The target is a GCN5-related N-acetyltransferase from Alphaproteobacteria.

Target sequence: MAIHPQLPFDDAPTPQDPLTALVERYRHLTQAVMPLLARGERSDWPVRNDHCFQRIVLDTVCGGVWYDHLARPAHSHLNADEAQRAVELCEAIIAGDVDLAQLNRQSLVWRGKVRNPGAR

Starting minibinder sequence: NEADKRRFKRLMRIKNFFKGIRSILESILEVFGGILSELAKRITRYLIRIATSIIDRLSEELENFPEEYDQ

Folding the sequences together gives this model.
Amino acid sequence: MAIHPQLPFDDAPTPQDPLTALVERYRHLTQAVMPLLARGERSDWPVRNDHCFQRIVLDTVCGGVWYDHLARPAHSHLNADEAQRAVELCEAIIAGDVDLAQLNRQSLVWRGKVRNPGAR
Amino acid sequence: NEADKRRFKRLMRIKNFFKGIRSILESILEVFGGILSELAKRITRYLIRIATSIIDRLSEELENFPEEYDQ
Repeated sequence: MAIHPQLPFDDAPTPQDPLTALVERYRHLTQAVMPLLARGERSDWPVRNDHCFQRIVLDTVCGGVWYDHLARPAHSHLNADEAQRAVELCEAIIAGDVDLAQLNRQSLVWRGKVRNPGAR
Repeated sequence: NEADKRRFKRLMRIKNFFKGIRSILESILEVFGGILSELAKRITRYLIRIATSIIDRLSEELENFPEEYDQ
């Protein structure tokens, strides 16, 4: 039992710091809760996949395309304020307090994916 | 085109498969963590990290597809 295996993950990571908890909650909401709602009681939502919810939330928190503001992967590079705002936004979307379709359109505008020359 | 749509669907299936694997691993750690050896717990956490890394890379790749594929 004296053999010390060479494992790159020897540290015991069960952190209880508030940032880690916020990031985990953000990921749970975008990866489990919101997609489930989109397939059921929120079937009117314009998106249903977790990466779509993550795109919308991160772009909105950053005020632009999040790739321009955060290193990849985003969830490892959120500060406490950003993680807090991401969770609050997810919860507001779930509660129906914000218009997800509007946030989705704004995200797509920032990314150059919504062209509407006639809208001017 | 149809080839891009097939690739998108394949990536989504792969992503969902690893999400299922991660969920099972997380449940094992939650349910059996009190009786697993420290080595077994470390291996389980490592596998969760690998699955998470794969899921994250697939999510970034999926953002590169046209938004109408997500409908």

All structures and binding outcomes here are computed predictions, with no experiment behind them.

The first candidate carries Leu62→Ser in the binder's second helix, where the leucine rests against the target's His51. Our model suggests that the swap hinders recognition of the target, so the starting design remains the baseline. No reliable pose emerges for the variant. A small, polar serine probably cannot replace the nonpolar surface that leucine offers the histidine ring.

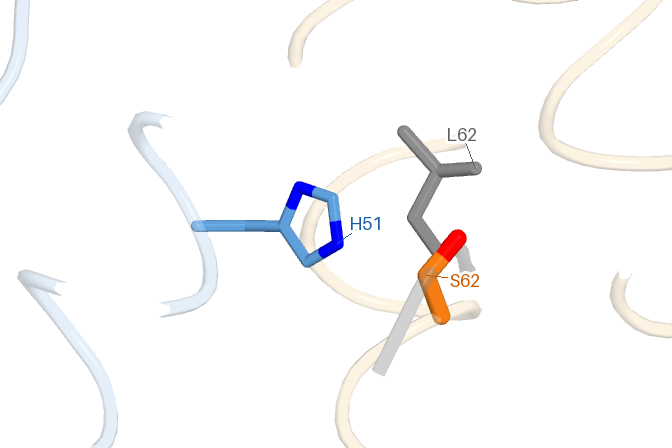
Leu62→Ser beside the target's His51, with the old side chain in gray, the new one in orange and the target residue in blue. Only one of the repeated predictions is pictured each time, with dashes for its possible hydrogen bonds; the description keeps to bonds found in a majority of the models.

Arg42→Lys alters a second-helix residue that has no lasting contact with the target. Scoring this swap suggests essentially unchanged binding, and it is not kept. Lysine finds no partner either. Elsewhere, the binder's Glu63 gains a backbone hydrogen bond to the target's Lys113, while the binder's Asp70 stops leaning on the target's His51.

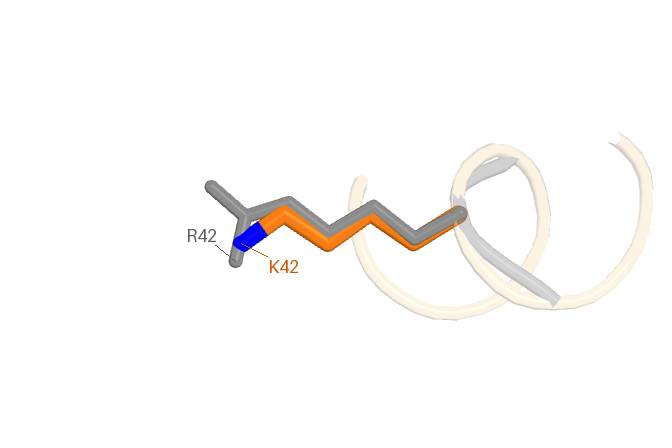
Arg42→Lys, with the old binder laid onto the new pose and no target residue near enough to draw.

Arg42→Met removes the charge from the same unengaged position. Variant and baseline are predicted to bind about equally, and arginine stays. Methionine also forms no stable contact, which suggests that charge here matters little in this pose.

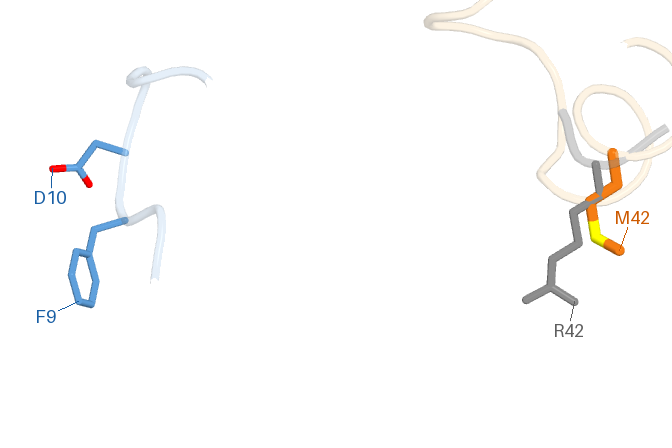
Arg42→Met with the target's Phe9 and Asp10.

Gln71→Met changes the last residue of the binder's tail, which hydrogen-bonds to the backbone of the target's Pro46. With methionine in place, the target is predicted to be engaged about as well as by the baseline, which stands. The pose shifts, and the backbones of binder residues 71 and 60 bond to the target's Arg48 and Tyr67, respectively. These links may offset the lost one.

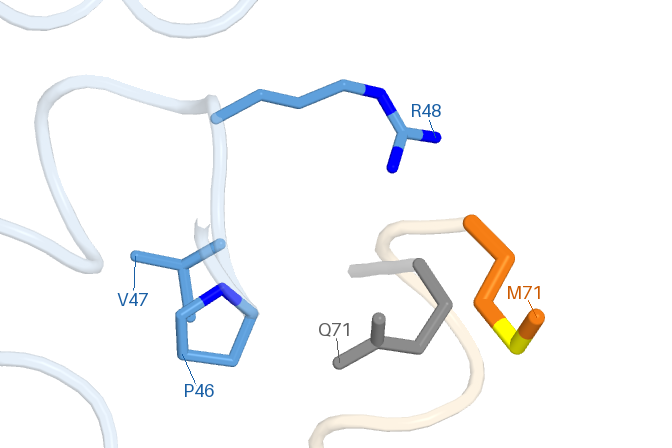
Gln71→Met with the target's Pro46, Val47 and Arg48.

Tyr46→Phe takes the hydroxyl off a second-helix ring that has no consistent partner on the target. Once it is introduced, the binder is expected to be neither appreciably tighter nor weaker, and tyrosine is retained. Although the pose moves, phenylalanine stays unengaged, so the hydroxyl appears to contribute little.

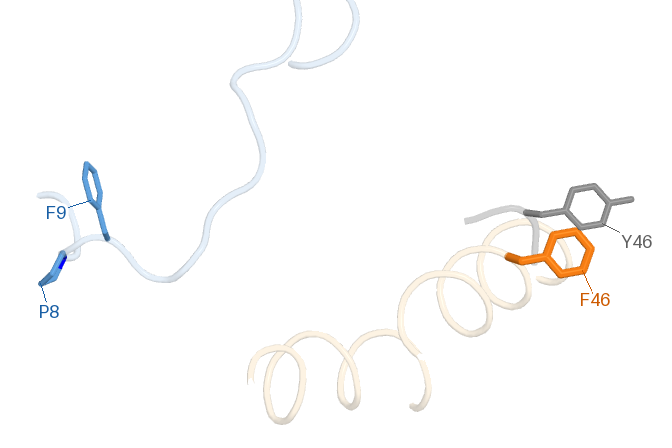
Tyr46→Phe with the target's Pro8 and Phe9.

Leu62→Phe puts an aromatic ring in place of the leucine lying against the target's His51. Our model suggests that this impairs recognition, and the baseline is unchanged. The variant cannot be placed on the target with confidence. Since phenylalanine is also nonpolar, the site seems to depend on size and shape as well as hydrophobicity.

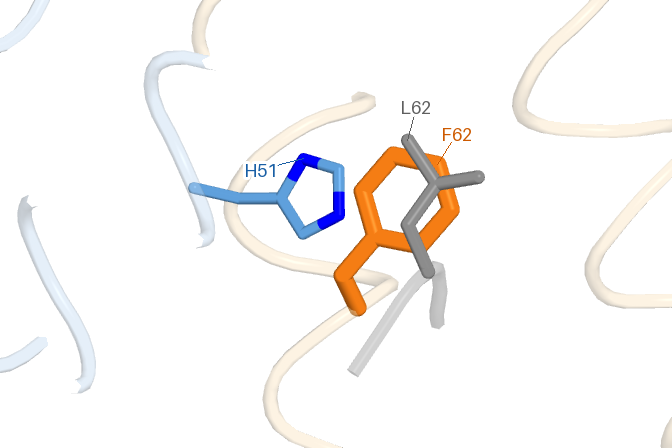
Leu62→Phe with the target's His51.

Leu62→Ile keeps the volume of the side chain that meets the target's His51 but moves its branch nearer the backbone. Scoring suggests poorer binding, so leucine stays. Again there is no trustworthy pose to inspect. Taken with serine and phenylalanine, this result implies that leucine's particular shape suits the histidine, though its strong preference for helices may also help.

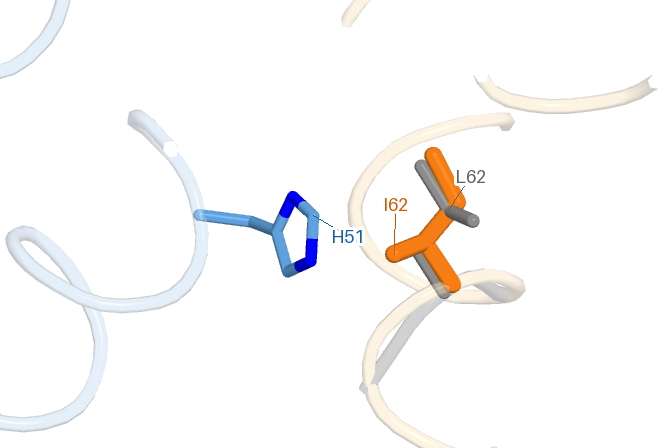
Leu62→Ile with the target's His51, the variant laid onto the earlier design's pose.

Glu63→Gln neutralizes a second-helix residue that hydrogen-bonds to the target's Tyr67 and forms a salt bridge with its Arg111. Against the baseline, the variant is predicted to bind far more tightly, and it becomes the new baseline.

The pose shifts. Gln63 settles against the target's His51 and Arg55, hydrogen-bonds to its Trp66 and makes a backbone hydrogen bond to its Arg111. A helical turn away, the binder's Glu60 gains packing against the target's Trp66, a backbone hydrogen bond to its Tyr67 and a salt bridge with its Arg72. An amide is less costly to bury than a carboxylate and can donate hydrogen bonds as well as accept them. That may let the helix seat itself in a way that more than repays the lost salt bridge.

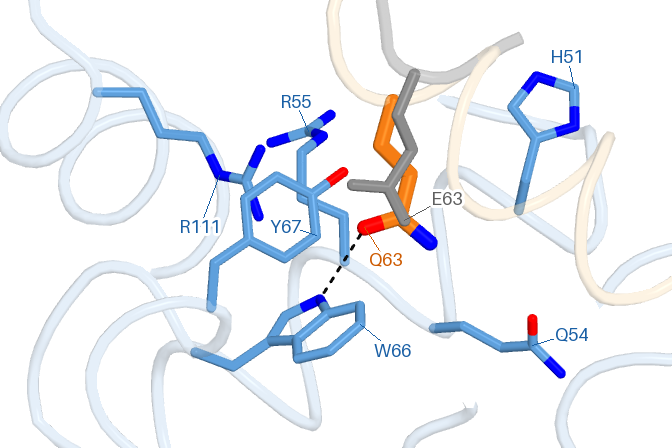
Glu63→Gln with the target's His51, Gln54, Arg55, Trp66, Tyr67 and Arg111.

Glu67→Asp shortens an acidic side chain in the binder's tail that hydrogen-bonds to the target's Asn104 and touches its Leu108. With aspartate in place, modelled engagement is better than the baseline's, and the swap is carried forward alongside Gln63. The partners are the same, so the contacts alone do not explain the gain. Perhaps the shorter side chain gives up less freedom in reaching them.

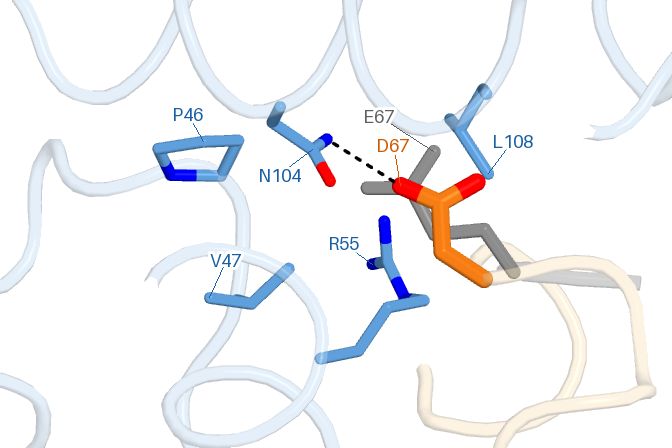
Glu67→Asp with the target's Pro46, Val47, Arg55, Asn104 and Leu108.

Asp67→Asn preserves the size of that residue, which meets the target's Asn104 and Leu108, while removing its charge. Once it is introduced, the binder is predicted to become weaker, and aspartate is kept. Asparagine still touches Leu108 but hydrogen-bonds to the target's Arg55 instead of Asn104. A carboxylate may be the better acceptor for Asn104 and the better match for the arginine nearby.

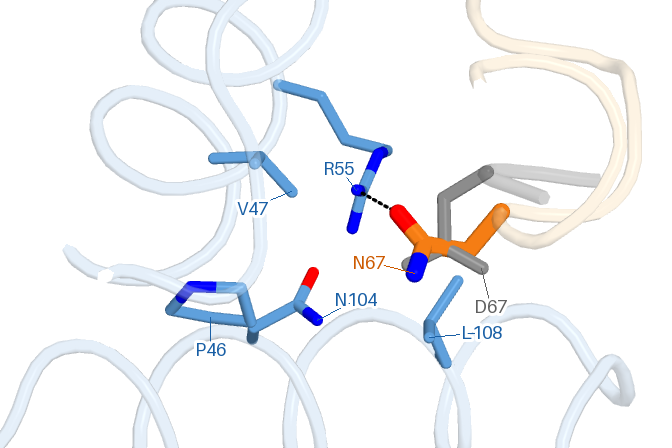
Asp67→Asn with the target's Pro46, Val47, Arg55, Asn104 and Leu108.

Arg57→Thr replaces a second-helix residue that only grazes the target's Arg72. Our model suggests no real effect on recognition, and the baseline holds. Threonine makes no persistent contact. The glancing approach of the arginines seems to be neither much help nor much burden.

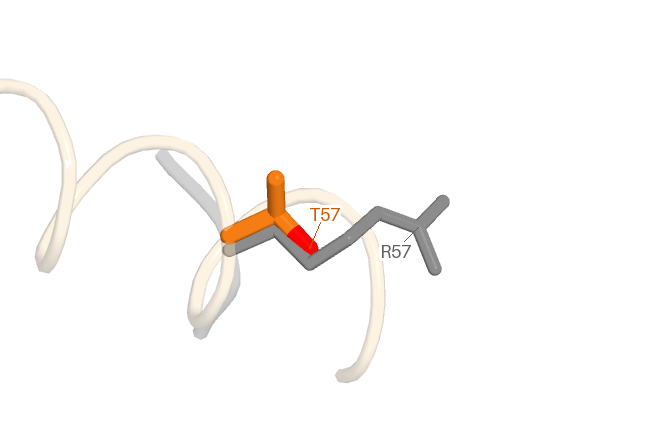
Arg57→Thr, with no target residue near enough to draw.

Tyr46→Phe is now made in the current baseline, where the tyrosine brushes the target's Phe9. Scoring suggests much the same binding, and the swap is set aside. Phenylalanine has no steady hold on the target, so that faint aromatic contact probably counts for little.

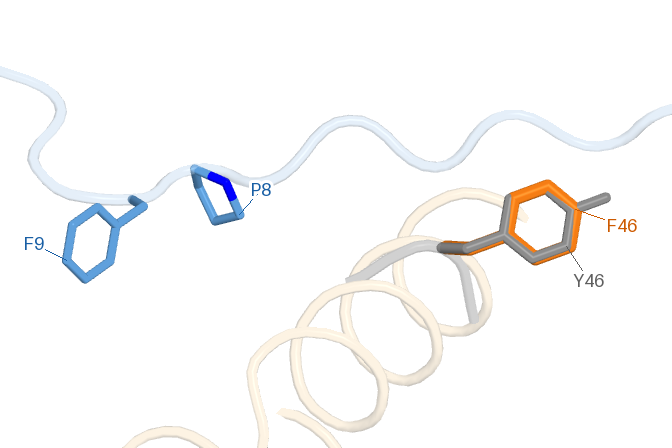
Tyr46→Phe alongside the target's Pro8 and Phe9.

Ser59→Lys puts a long, charged side chain on the second helix, where serine lightly touches the target's Asp50, His51 and Gln54. The variant is predicted to bind far more weakly than the baseline and is dropped. It yields no dependable pose. Although lysine could in principle pair with Asp50, the likelier reading is that the helix runs too close to the target here to accommodate it.

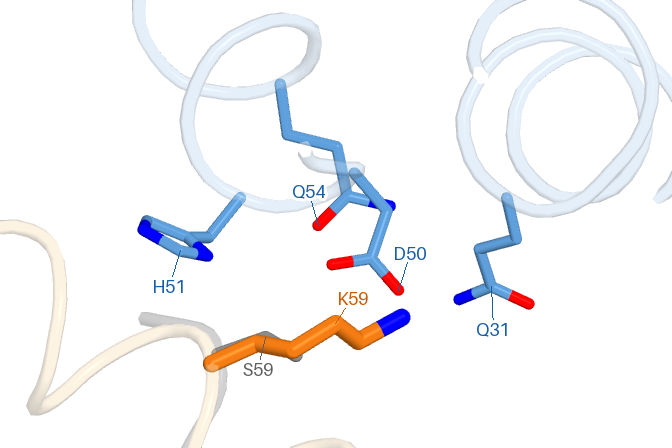
Ser59→Lys with the target's Gln31, Asp50, His51 and Gln54.

Asp56→Asn neutralizes a second-helix residue that forms a salt bridge with the target's Arg27 and a hydrogen bond with its His75. With asparagine in place, computed engagement roughly matches the baseline's, and aspartate remains. The amide merely skims the target's Arg27, Pro73 and His75. The original bonds may earn little more than it costs to strip water from the groups involved.

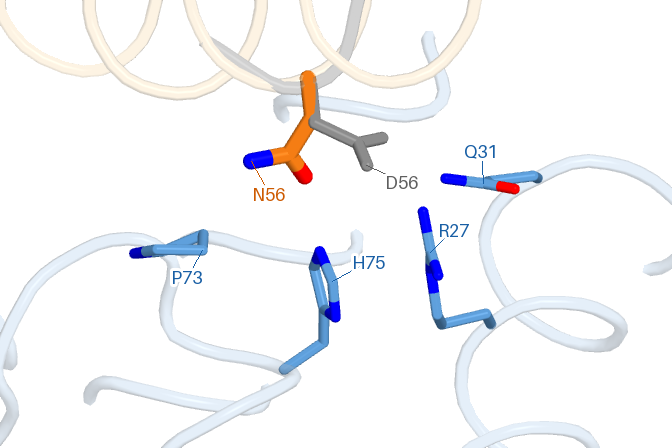
Asp56→Asn with the target's Arg27, Gln31, Pro73 and His75.

In the binder's first helix, Lys15→Thr replaces a residue that pairs with the charge of the target's Asp50 and hydrogen-bonds to its His51. Once the swap is made, predicted binding is about as tight as before, and the baseline stands. Threonine keeps neither interaction, and the binder's Asp70 loses its packing against the target's His51 and Cys52. Meanwhile, the binder's Glu68 comes to rest on the target's Arg115. Either this compensates, or the lost contacts are worth little.

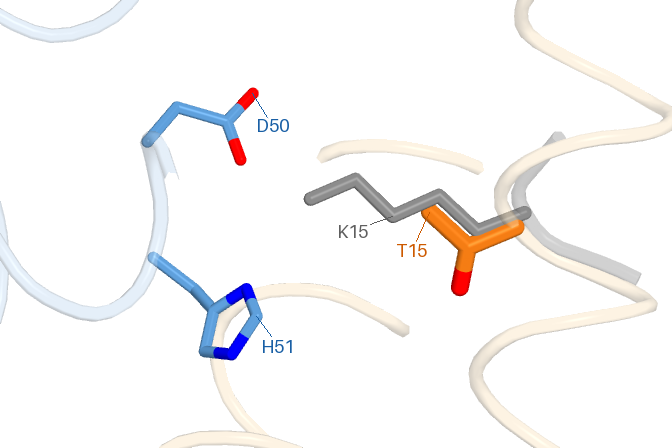
Lys15→Thr with the target's Asp50 and His51.

Glu60→Ile makes a second-helix position nonpolar. The glutamate lies against the target's Trp66 and Pro73, forms a salt bridge with its Arg72 and hydrogen-bonds to the backbone of its Ala74, while the residue's own backbone bonds to the target's Tyr67. Our model suggests that the swap hinders recognition, so it is not adopted. Isoleucine keeps the Tyr67 bond and nestles among Trp66, Tyr67, Arg72 and Pro73. Nonpolar packing apparently cannot make up for the carboxylate's links to Arg72 and Ala74.

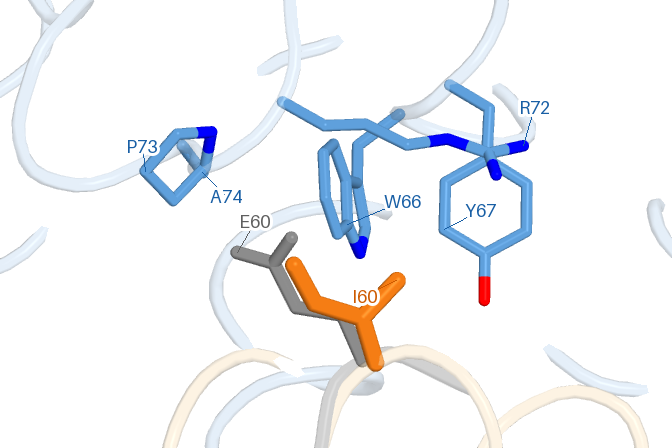
Glu60→Ile with the target's Trp66, Tyr67, Arg72, Pro73 and Ala74.

Lys19→His changes a first-helix residue that just reaches the target's Asp50. Scoring suggests much poorer binding, and lysine is retained. Histidine presses on the target's Gln31 and hydrogen-bonds to Asp50. The binder's Arg22 gains a hydrogen bond to Gln31, and the binder's Asp56 and Ser59 close against the target's His75 and His51, respectively. In the tail, however, Asp67 loses its bond to the target's Asn104. The added contacts may come at the expense of the fit there, but they do not readily explain so large a decline.

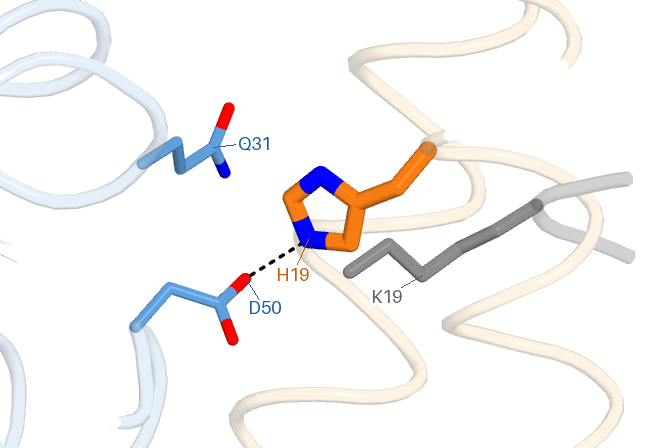
Lys19→His with the target's Gln31 and Asp50.

Glu60→Val puts a short, branched side chain where glutamate rests on the target's Trp66 and Pro73 and bonds to its Tyr67, Arg72 and Ala74. With valine in place, the target is predicted to be engaged less well than by the baseline, so glutamate stays. Valine contacts Trp66 and Tyr67 and preserves the backbone bond to the latter, and the binder's Asp67 gains a salt bridge with the target's Arg115. As with isoleucine, losing the polar links to Arg72 and Ala74 is the likely cost.

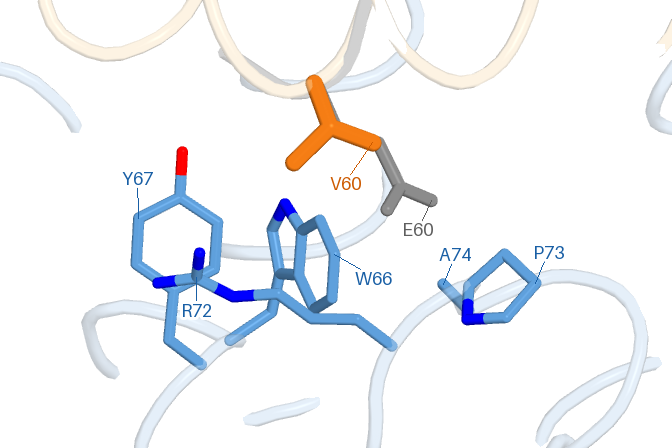
Glu60→Val with the target's Trp66, Tyr67, Arg72, Pro73 and Ala74.

The best design in the series carries Glu63→Gln + Glu67→Asp. Its interface is modelled with confidence, and it is predicted to bind far better than the starting design.

Final sequence: NEADKRRFKRLMRIKNFFKGIRSILESILEVFGGILSELAKRITRYLIRIATSIIDRLSEELQNFPDEYDQ

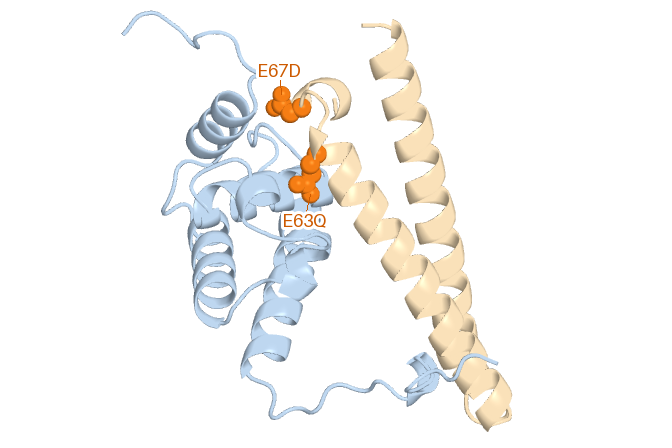
The whole final complex, with the target in pale blue, the binder in pale orange and the side chains that differ from the start as orange spheres.

Against this target, the predictions favor an interface carried by the end of the binder's second helix and the tail beyond it. Binder position 63 does much better with neutral glutamine than with glutamate among the target's His51, Arg55 and Trp66. Position 62 prefers leucine against the target's His51, and position 60 a glutamate that reaches the target's Arg72 and Ala74. Position 67 is best served by a short acid, aspartate, beside the target's Asn104 and Leu108, while position 59 probably needs to stay small. The binder's positions 15, 42, 46, 56, 57 and 71 tolerate the swaps tried, even where a salt bridge is lost.

The predictions argue against giving the binder lysine at 59 or histidine at 19 above all. They also disfavor isoleucine or valine at 60, serine, phenylalanine or isoleucine at 62, and a neutral asparagine at 67.